Biochemist: The target is an AlpA family phage regulatory protein from Aeromonas: MSLKSVSELPQEGFVRAGTLAKVLGIAVVTVWRWSAKGILPQPVKLSERVTAWRAEDIRNWMNAKGKAA

The starting minibinder is: SNAARVARLKAMRNDLMIEIEDLKDQVEALRKSKGADGSEANALGRRWKRIRDRAVKHEDSTDLTILRSIVDDLQELVAMLKAHIAELEALPQ

The two are predicted to dock like this:
Amino acid sequence: MSLKSVSELPQEGFVRAGTLAKVLGIAVVTVWRWSAKGILPQPVKLSERVTAWRAEDIRNWMNAKGKAA
Amino acid sequence: SNAARVARLKAMRNDLMIEIEDLKDQVEALRKSKGADGSEANALGRRWKRIRDRAVKHEDSTDLTILRSIVDDLQELVAMLKAHIAELEALPQ
């Protein structure tokens, strides 16, 4: 029935908001809210119209969240 | 129920926001392939930012009127992006 696979965070490169939402298990609107509040790593503007996050930055951010302060 | 309608509208909002990013990528690829200028893509991008900001503001709303309005605006933007894609596809190589 379903042919789709769950998106995963690549080892390298960039991810768009939709993929990031799937990786983090949150709504895409939440990705944009967290970006606006500075909760997520700073995105990279690949062009005036394309915003993405470095996969390495997301991985490092996720690892930091997993450690106690 | 009201809760069911809210959940459906929020699911539609999520799906439409994902679709818009994908359509924007298609517009960019076609623009580059056809050598078309970016003025309409820029205007559509500004419209996207305005709708996205409003969606963020009302992320947790349970107001059906507000949620419906946001979904309607997203659906309209999807239609505008698809129309622009069709225009770009019609350009000669």

Every structure and outcome here is computed rather than measured.

The first design makes the binder substitutions Ile18Leu, Glu21Trp, Asp25Ser and Val56Asp. On the target, Ile18 touches Val28, Glu21 and Asp25 form salt bridges with Arg16, and Val56 meets Val29, Trp32 and Arg33. What happens?

Structural biologist: It comes out far behind in the prediction, with no reliable binding mode, so the start remains the parent sequence. Losing both acids beside target Arg16 may contribute, as may putting a charge against nonpolar surface.

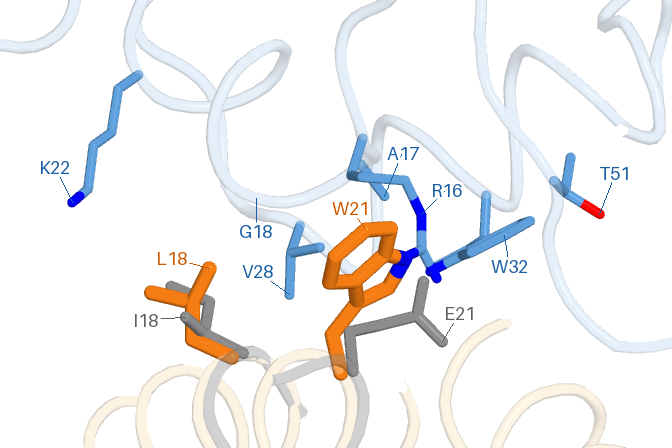
Binder Glu21Trp and Ile18Leu are overlaid on the parent pose near target Arg16 and Val28, with old side chains gray, new ones orange and target residues blue. Each close-up shows one of several predicted models, with close polar atoms joined by dashes; the discussion ignores those that don't recur across predictions.

Biochemist: What about Glu21Phe with Arg52Leu? Glu21 pairs with target Arg16, and Arg52 lies against target Trp32.

Structural biologist: The calculation strongly disfavors the pair and cannot place the binder with confidence. Phenylalanine cannot form the salt bridge, though either substitution could be responsible.

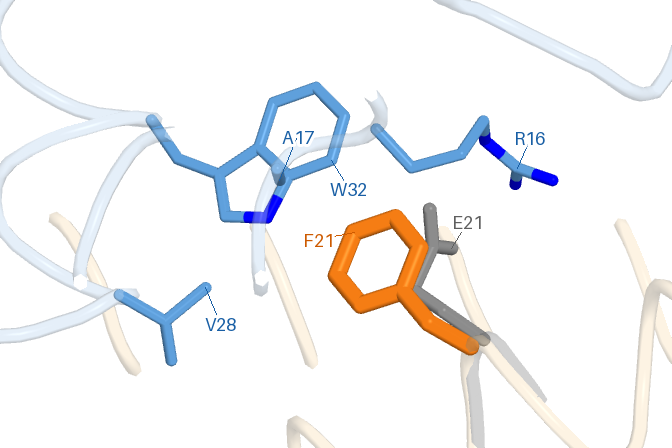
Binder Glu21Phe is overlaid on the parent pose near target Arg16, Ala17, Val28 and Trp32.

Biochemist: Next are Met17Phe and Gly38Ala. Met17, in the first helix, touches target Val28 and Val29; Gly38, in the second, grazes target Arg49.

Structural biologist: This is predicted to be beneficial and becomes the parent sequence. Phe17 keeps both valines and reaches target Trp32, while Ala38 stays marginal. Binder Glu21 now rests against target Arg16 and hydrogen bonds to the backbone of target Ala17 and Gly18, although binder Lys24 and Ala41 lose their contacts with target Arg49. The ring plausibly fills the hydrophobic patch better, but its effect is not isolated.

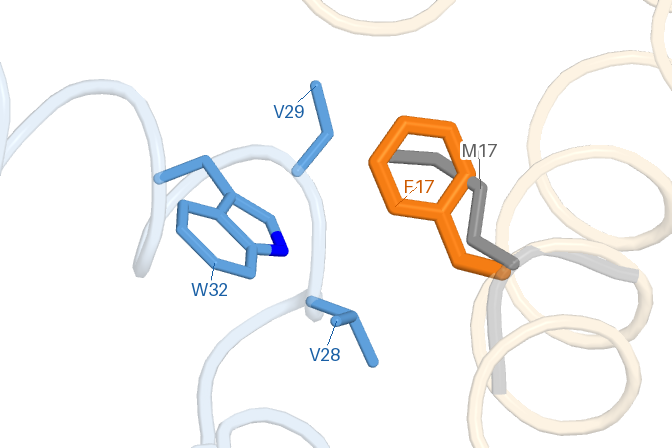
Binder Met17Phe is shown with target Val28, Val29 and Trp32.

Biochemist: And Leu9Asp? Leu9 sits in the first helix with no lasting target contact.

Structural biologist: It is computed to be favorable and is carried forward. Asp9 makes no lasting contact either, so the interface does not explain the gain.

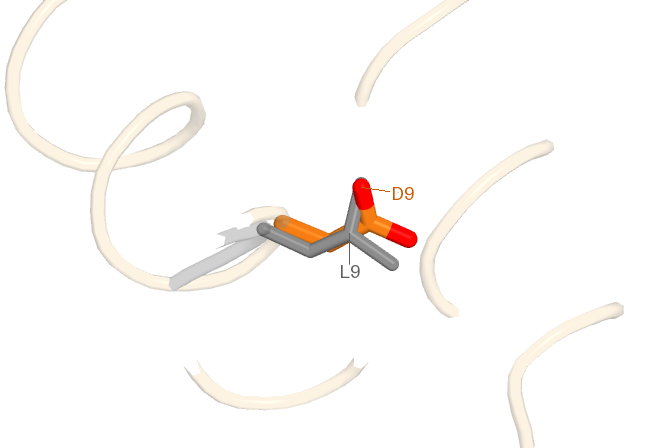
Binder Leu9Asp is shown with no target residue close enough to draw.

Biochemist: How about Val56Trp and Glu59Tyr? Val56 touches target Trp32 and Arg33. Glu59, in a loop, lies against target Val29, Thr30 and Arg33, with a hydrogen bond to the threonine and a salt bridge to the arginine.

Structural biologist: They are expected to hurt badly. No convincing complex emerges. Two large aromatics may crowd the target helix, and tyrosine gives up the charge that complements target Arg33.

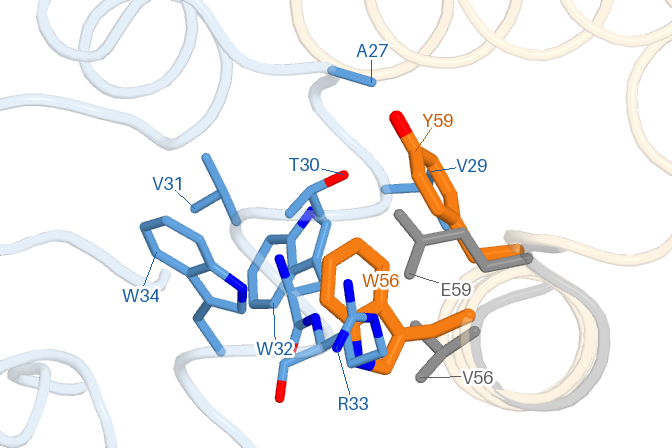
Binder Glu59Tyr and Val56Trp are overlaid on the parent pose near target Val29, Thr30, Trp32 and Arg33.

Biochemist: Suppose Glu59Tyr comes with Asn14Ile, Arg52Asp and Val56Ala. Asn14 hydrogen bonds to the backbone of target Val28, while the other three together cover target Val29, Thr30, Trp32 and Arg33.

Structural biologist: That design is predicted to be highly deleterious, and its placement is uncertain. Isoleucine has no side-chain hydrogen bond to offer, and aspartate and alanine present less surface to target Trp32, so several losses may add up.

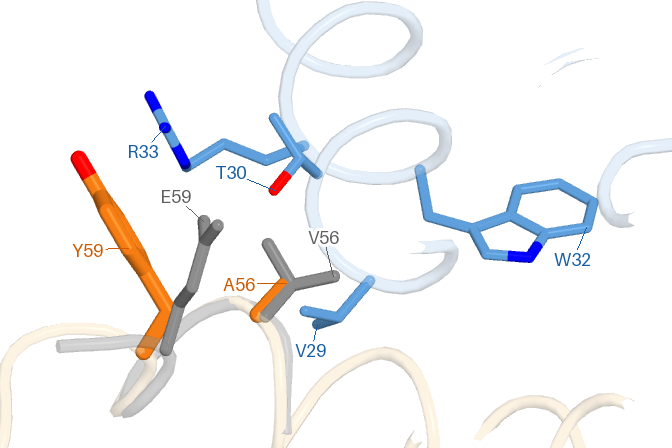
Binder Glu59Tyr and Val56Ala are overlaid on the parent pose near target Val29, Thr30, Trp32 and Arg33.

Biochemist: What of Phe17Ile with Glu59Ser? Phe17 spans target Val28, Val29 and Trp32, and Glu59 makes those polar bonds to target Thr30 and Arg33.

Structural biologist: The pair is computed to be very unfavorable, with no dependable pose. Serine is short and uncharged, and isoleucine lacks the ring's reach, so both neighboring sets of contacts probably suffer.

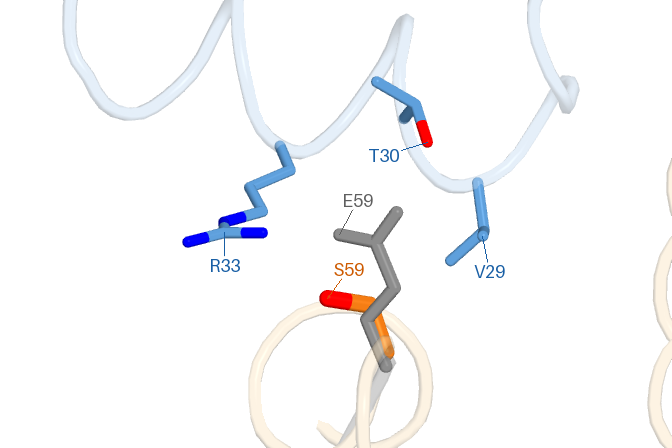
Binder Glu59Ser is shown with target Val29, Thr30 and Arg33.

Biochemist: And Asn42Asp alone? Asn42, in the second helix, hydrogen bonds to target Arg49.

Structural biologist: It comes out behind in the prediction and is not kept. Asp42 does form a salt bridge with that arginine, which looks attractive, so the contacts do not account for the loss.

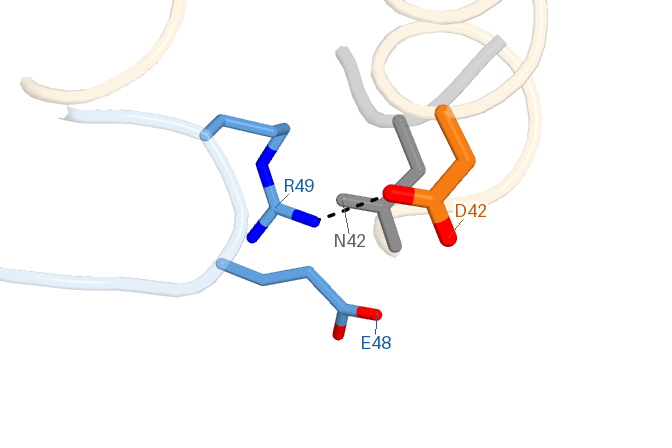
Binder Asn42Asp is shown with target Glu48 and Arg49.

Biochemist: Now Asn42Asp joins Arg31Val, Gly45Gln and Lys57Glu. Asn42 has its hydrogen bond to target Arg49, Arg31 puts a like charge near that arginine, and Gly45 and Lys57 have no consistent target contact.

Structural biologist: The calculation strongly favors this design, and all four substitutions enter the parent sequence. Asp42 forms a salt bridge with target Arg49, Gln45 lies against it, and Val31 only brushes it. Glu57 stays off the interface, while binder Glu28 gains contact with target Val50. Relieving repulsion and surrounding the arginine may explain the gain. Since Asn42Asp alone is disfavored, it either depends on its neighbors or is carried by the other substitutions.

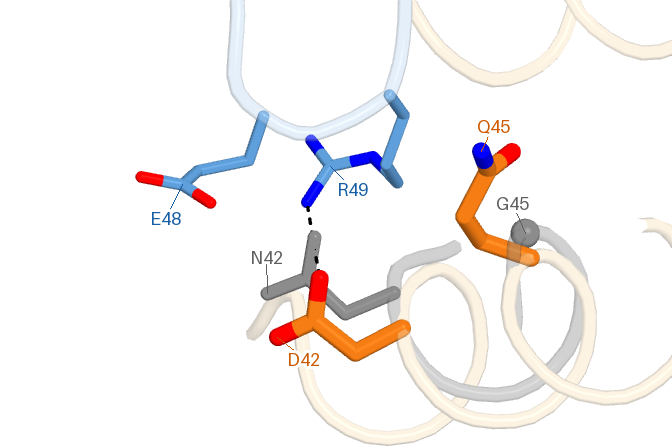
Binder Asn42Asp and Gly45Gln are shown with target Glu48 and Arg49.

Biochemist: What does Glu21Val do? Glu21 has its salt bridge to target Arg16 and hydrogen bonds to the backbone of target Ala17 and Gly18.

Structural biologist: On its own it is predicted to be severely deleterious, leaving no trustworthy binding mode. The likely reason is that a carboxylate can both pair with arginine and accept backbone hydrogen bonds, while valine's side chain does neither. That also fits the designs with tryptophan or phenylalanine here.

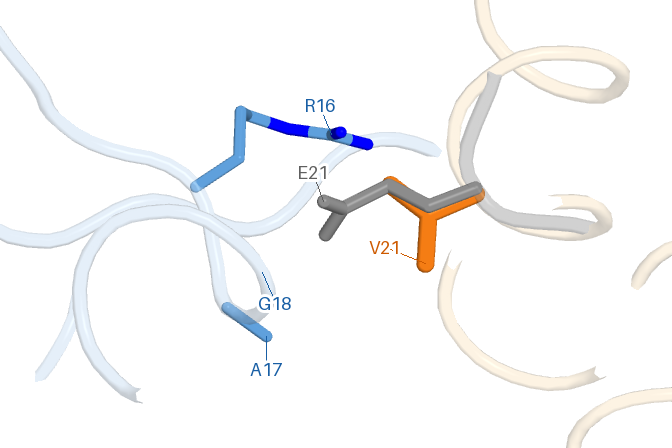
Binder Glu21Val is overlaid on the parent pose near target Arg16, Ala17 and Gly18.

Biochemist: Consider Glu21Lys, Ala41Val, Asp42Thr and Arg52Val. Glu21 pairs with target Arg16, Ala41 and Asp42 both contact target Arg49 in this parent, and Arg52 meets target Trp32.

Structural biologist: Together they are expected to hurt greatly, and the binder has no well-defined position. Lysine would face a like charge at target Arg16, and threonine cannot keep the salt bridge to target Arg49, but the causes cannot be separated.

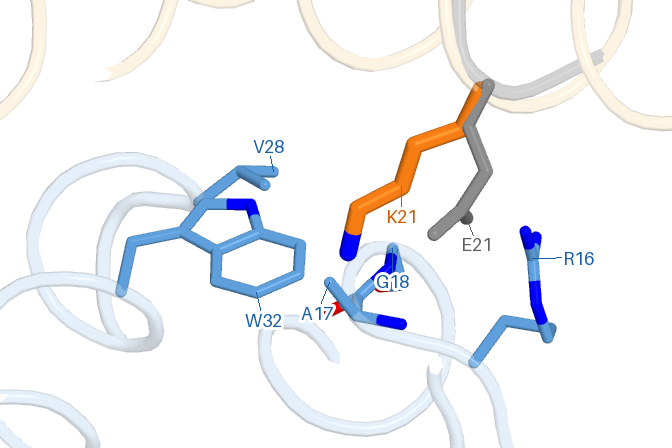
Binder Glu21Lys is overlaid on the parent pose near target Arg16, Ala17 and Gly18.

Biochemist: How do Ile18Val and Arg52Val fare? The old residues rest on target Val28 and Trp32, respectively.

Structural biologist: They come out far behind in the prediction. Val52 still touches the tryptophan, but Val18 hardly reaches target Val28. Isoleucine's extra carbon may matter, and valine may be a poor replacement for a long, positively charged side chain beside an aromatic ring.

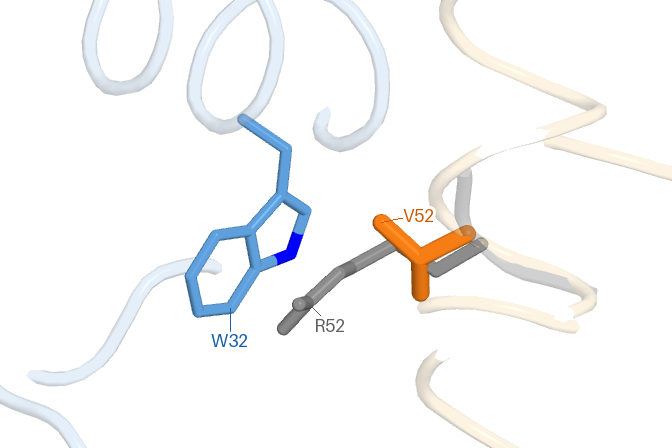
Binder Arg52Val is shown with target Trp32.

Biochemist: And Val31Ile, where Val31 only skims target Arg49?

Structural biologist: It is computed to be unfavorable. Ile31 remains peripheral, binder Glu28 gains a hydrogen bond to target Ser47, and binder Asn14 loses contact with target Ala27. These shifts offer no clear explanation.

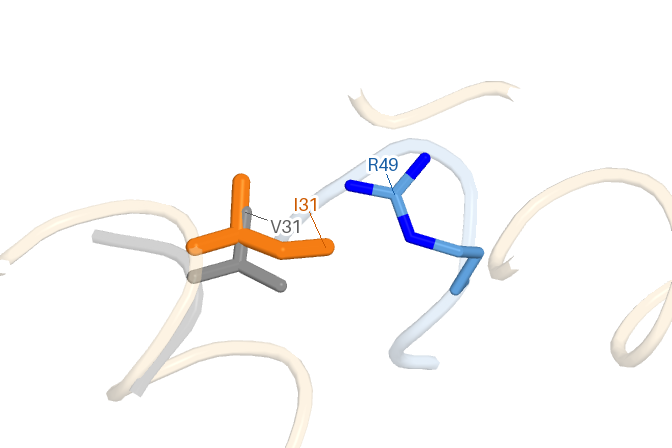
Binder Val31Ile is shown with target Arg49.

Biochemist: Next come Asp15Asn, Phe17Met, Lys24Ser and Ala38Gly. Asp15 has no regular target contact, and Phe17 covers target Val28, Val29 and Trp32. Lys24 hydrogen bonds to the backbone of target Arg49 in this parent, and Ala38 grazes that residue.

Structural biologist: This set is heavily disfavored by the calculation. Met17 keeps the valines but loses the tryptophan, and Asn15, Ser24 and Gly38 make no persistent target contact. That fits a preference for the ring at binder position 17, although the lost backbone bond could matter too.

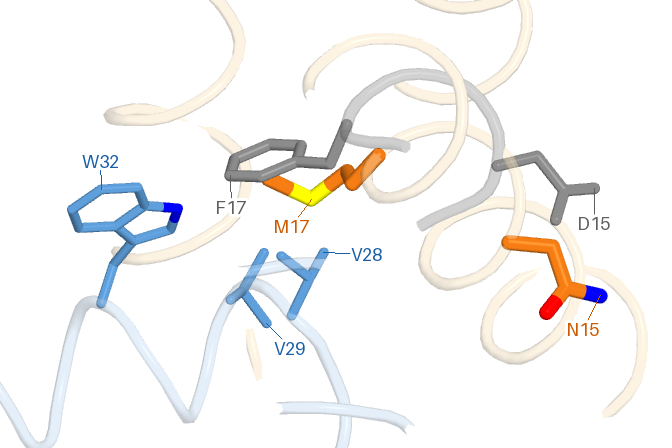
Binder Phe17Met and Asp15Asn are shown with target Val28, Val29 and Trp32.

Biochemist: What about Arg13Lys, Ile18Trp, Glu28Trp and Arg52Trp? Arg13 brushes target Val29, Ile18 meets target Val28, and Arg52 meets target Trp32. Glu28 touches target Val50 and forms a salt bridge with target Arg49.

Structural biologist: The combination is predicted to be very deleterious, with no credible arrangement of the two chains. Three tryptophans may be too bulky for this interface, and one also removes an acid from beside target Arg49.

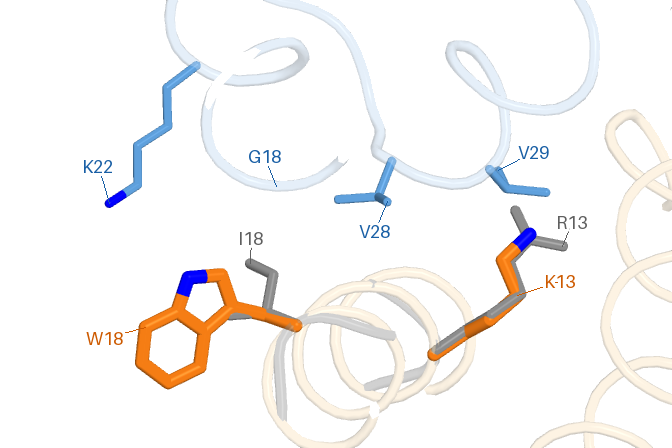
Binder Ile18Trp and Arg13Lys are overlaid on the parent pose near target Gly18, Lys22, Val28 and Val29.

Biochemist: Take Phe17Tyr, Lys24Gly, Asp42Leu and Glu59Asp. Phe17 sits on the target's hydrophobic patch, Lys24 and Asp42 bond to target Arg49, and Glu59 bonds to target Thr30 and Arg33.

Structural biologist: These are expected to hurt substantially, and the pose is unresolved. Glycine and leucine cannot make the old polar bonds. Even the conservative changes may cost something, since tyrosine brings a hydroxyl to nonpolar surface and aspartate shortens the acid's reach.

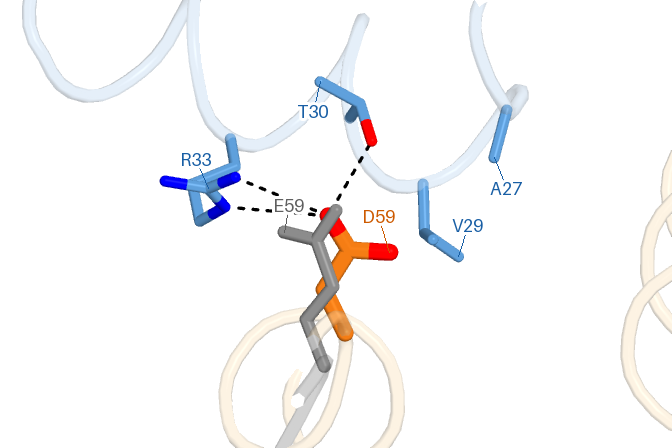
Binder Glu59Asp is shown with target Ala27, Val29, Thr30 and Arg33.

Biochemist: And Asp42Pro with Gln45His? Asp42 forms a salt bridge with target Arg49, and Gln45 lies against the same residue.

Structural biologist: The calculation strongly disfavors them and yields no reliable complex. Proline removes the charge and may distort the second helix, while histidine may fit less well than glutamine.

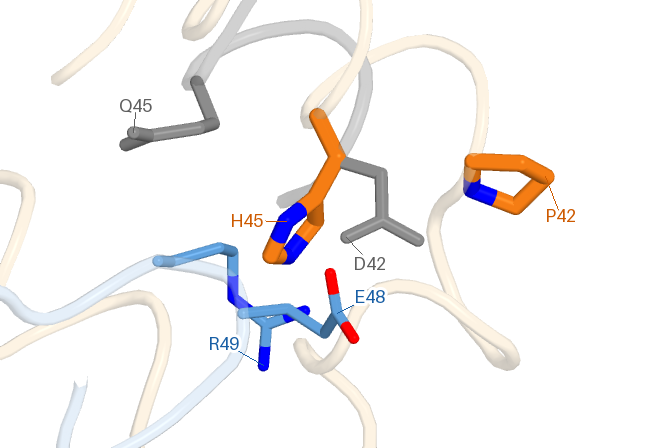
Binder Asp42Pro and Gln45His are overlaid on the parent pose near target Glu48 and Arg49.

Biochemist: Which design is best overall?

Structural biologist: The one carrying Leu9Asp, Met17Phe, Arg31Val, Gly38Ala, Asn42Asp, Gly45Gln and Lys57Glu. It comes out far ahead of the start in the prediction, with a confidently modelled interface.

Its sequence is: SNAARVARDKAMRNDLFIEIEDLKDQVEALVKSKGADASEADALQRRWKRIRDRAVEHEDSTDLTILRSIVDDLQELVAMLKAHIAELEALPQ

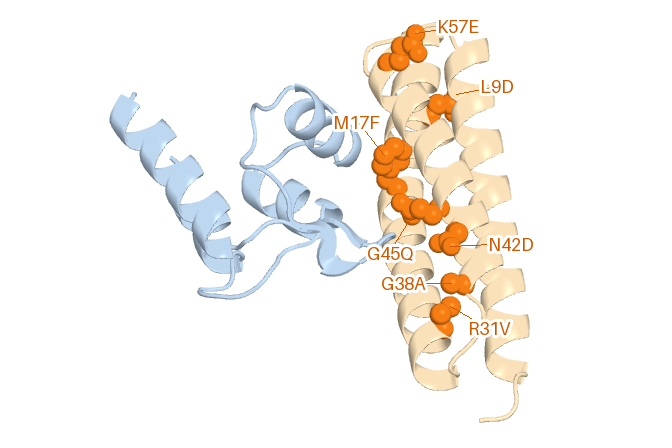
The final complex is shown with the target pale blue, the binder pale orange and the side chains that differ from the start as orange spheres.

Biochemist: So what does this target want from a binder?

Structural biologist: The predictions favor a fitted hydrophobic center, with acids facing the surrounding target arginines. The clearest case is binder Glu21, which engages target Arg16 and the adjoining backbone, supported by binder Asp25.

The other preferences rest mainly on combined substitutions. The target patch of Val28, Val29 and Trp32 suits the binder's aromatic Phe17, aliphatic Ile18 and Val56, and long Arg52, with Asn14 supplying a hydrogen bond to the backbone. Binder Glu59 offers the length and charge to reach target Thr30 and Arg33. Around target Arg49, the favored binder has acidic Glu28 and Asp42, contacts from Ala41 and Gln45, a bond from Lys24 to the backbone, and neutral valine, in preference to isoleucine, at position 31.

The predictions disfavor replacing binder Glu21, and they go against designs that load the interface with tryptophans, shorten several contacting side chains or put proline in the second helix. A new salt bridge is not sufficient in itself: binder Asp42 is favored only as part of a wider change.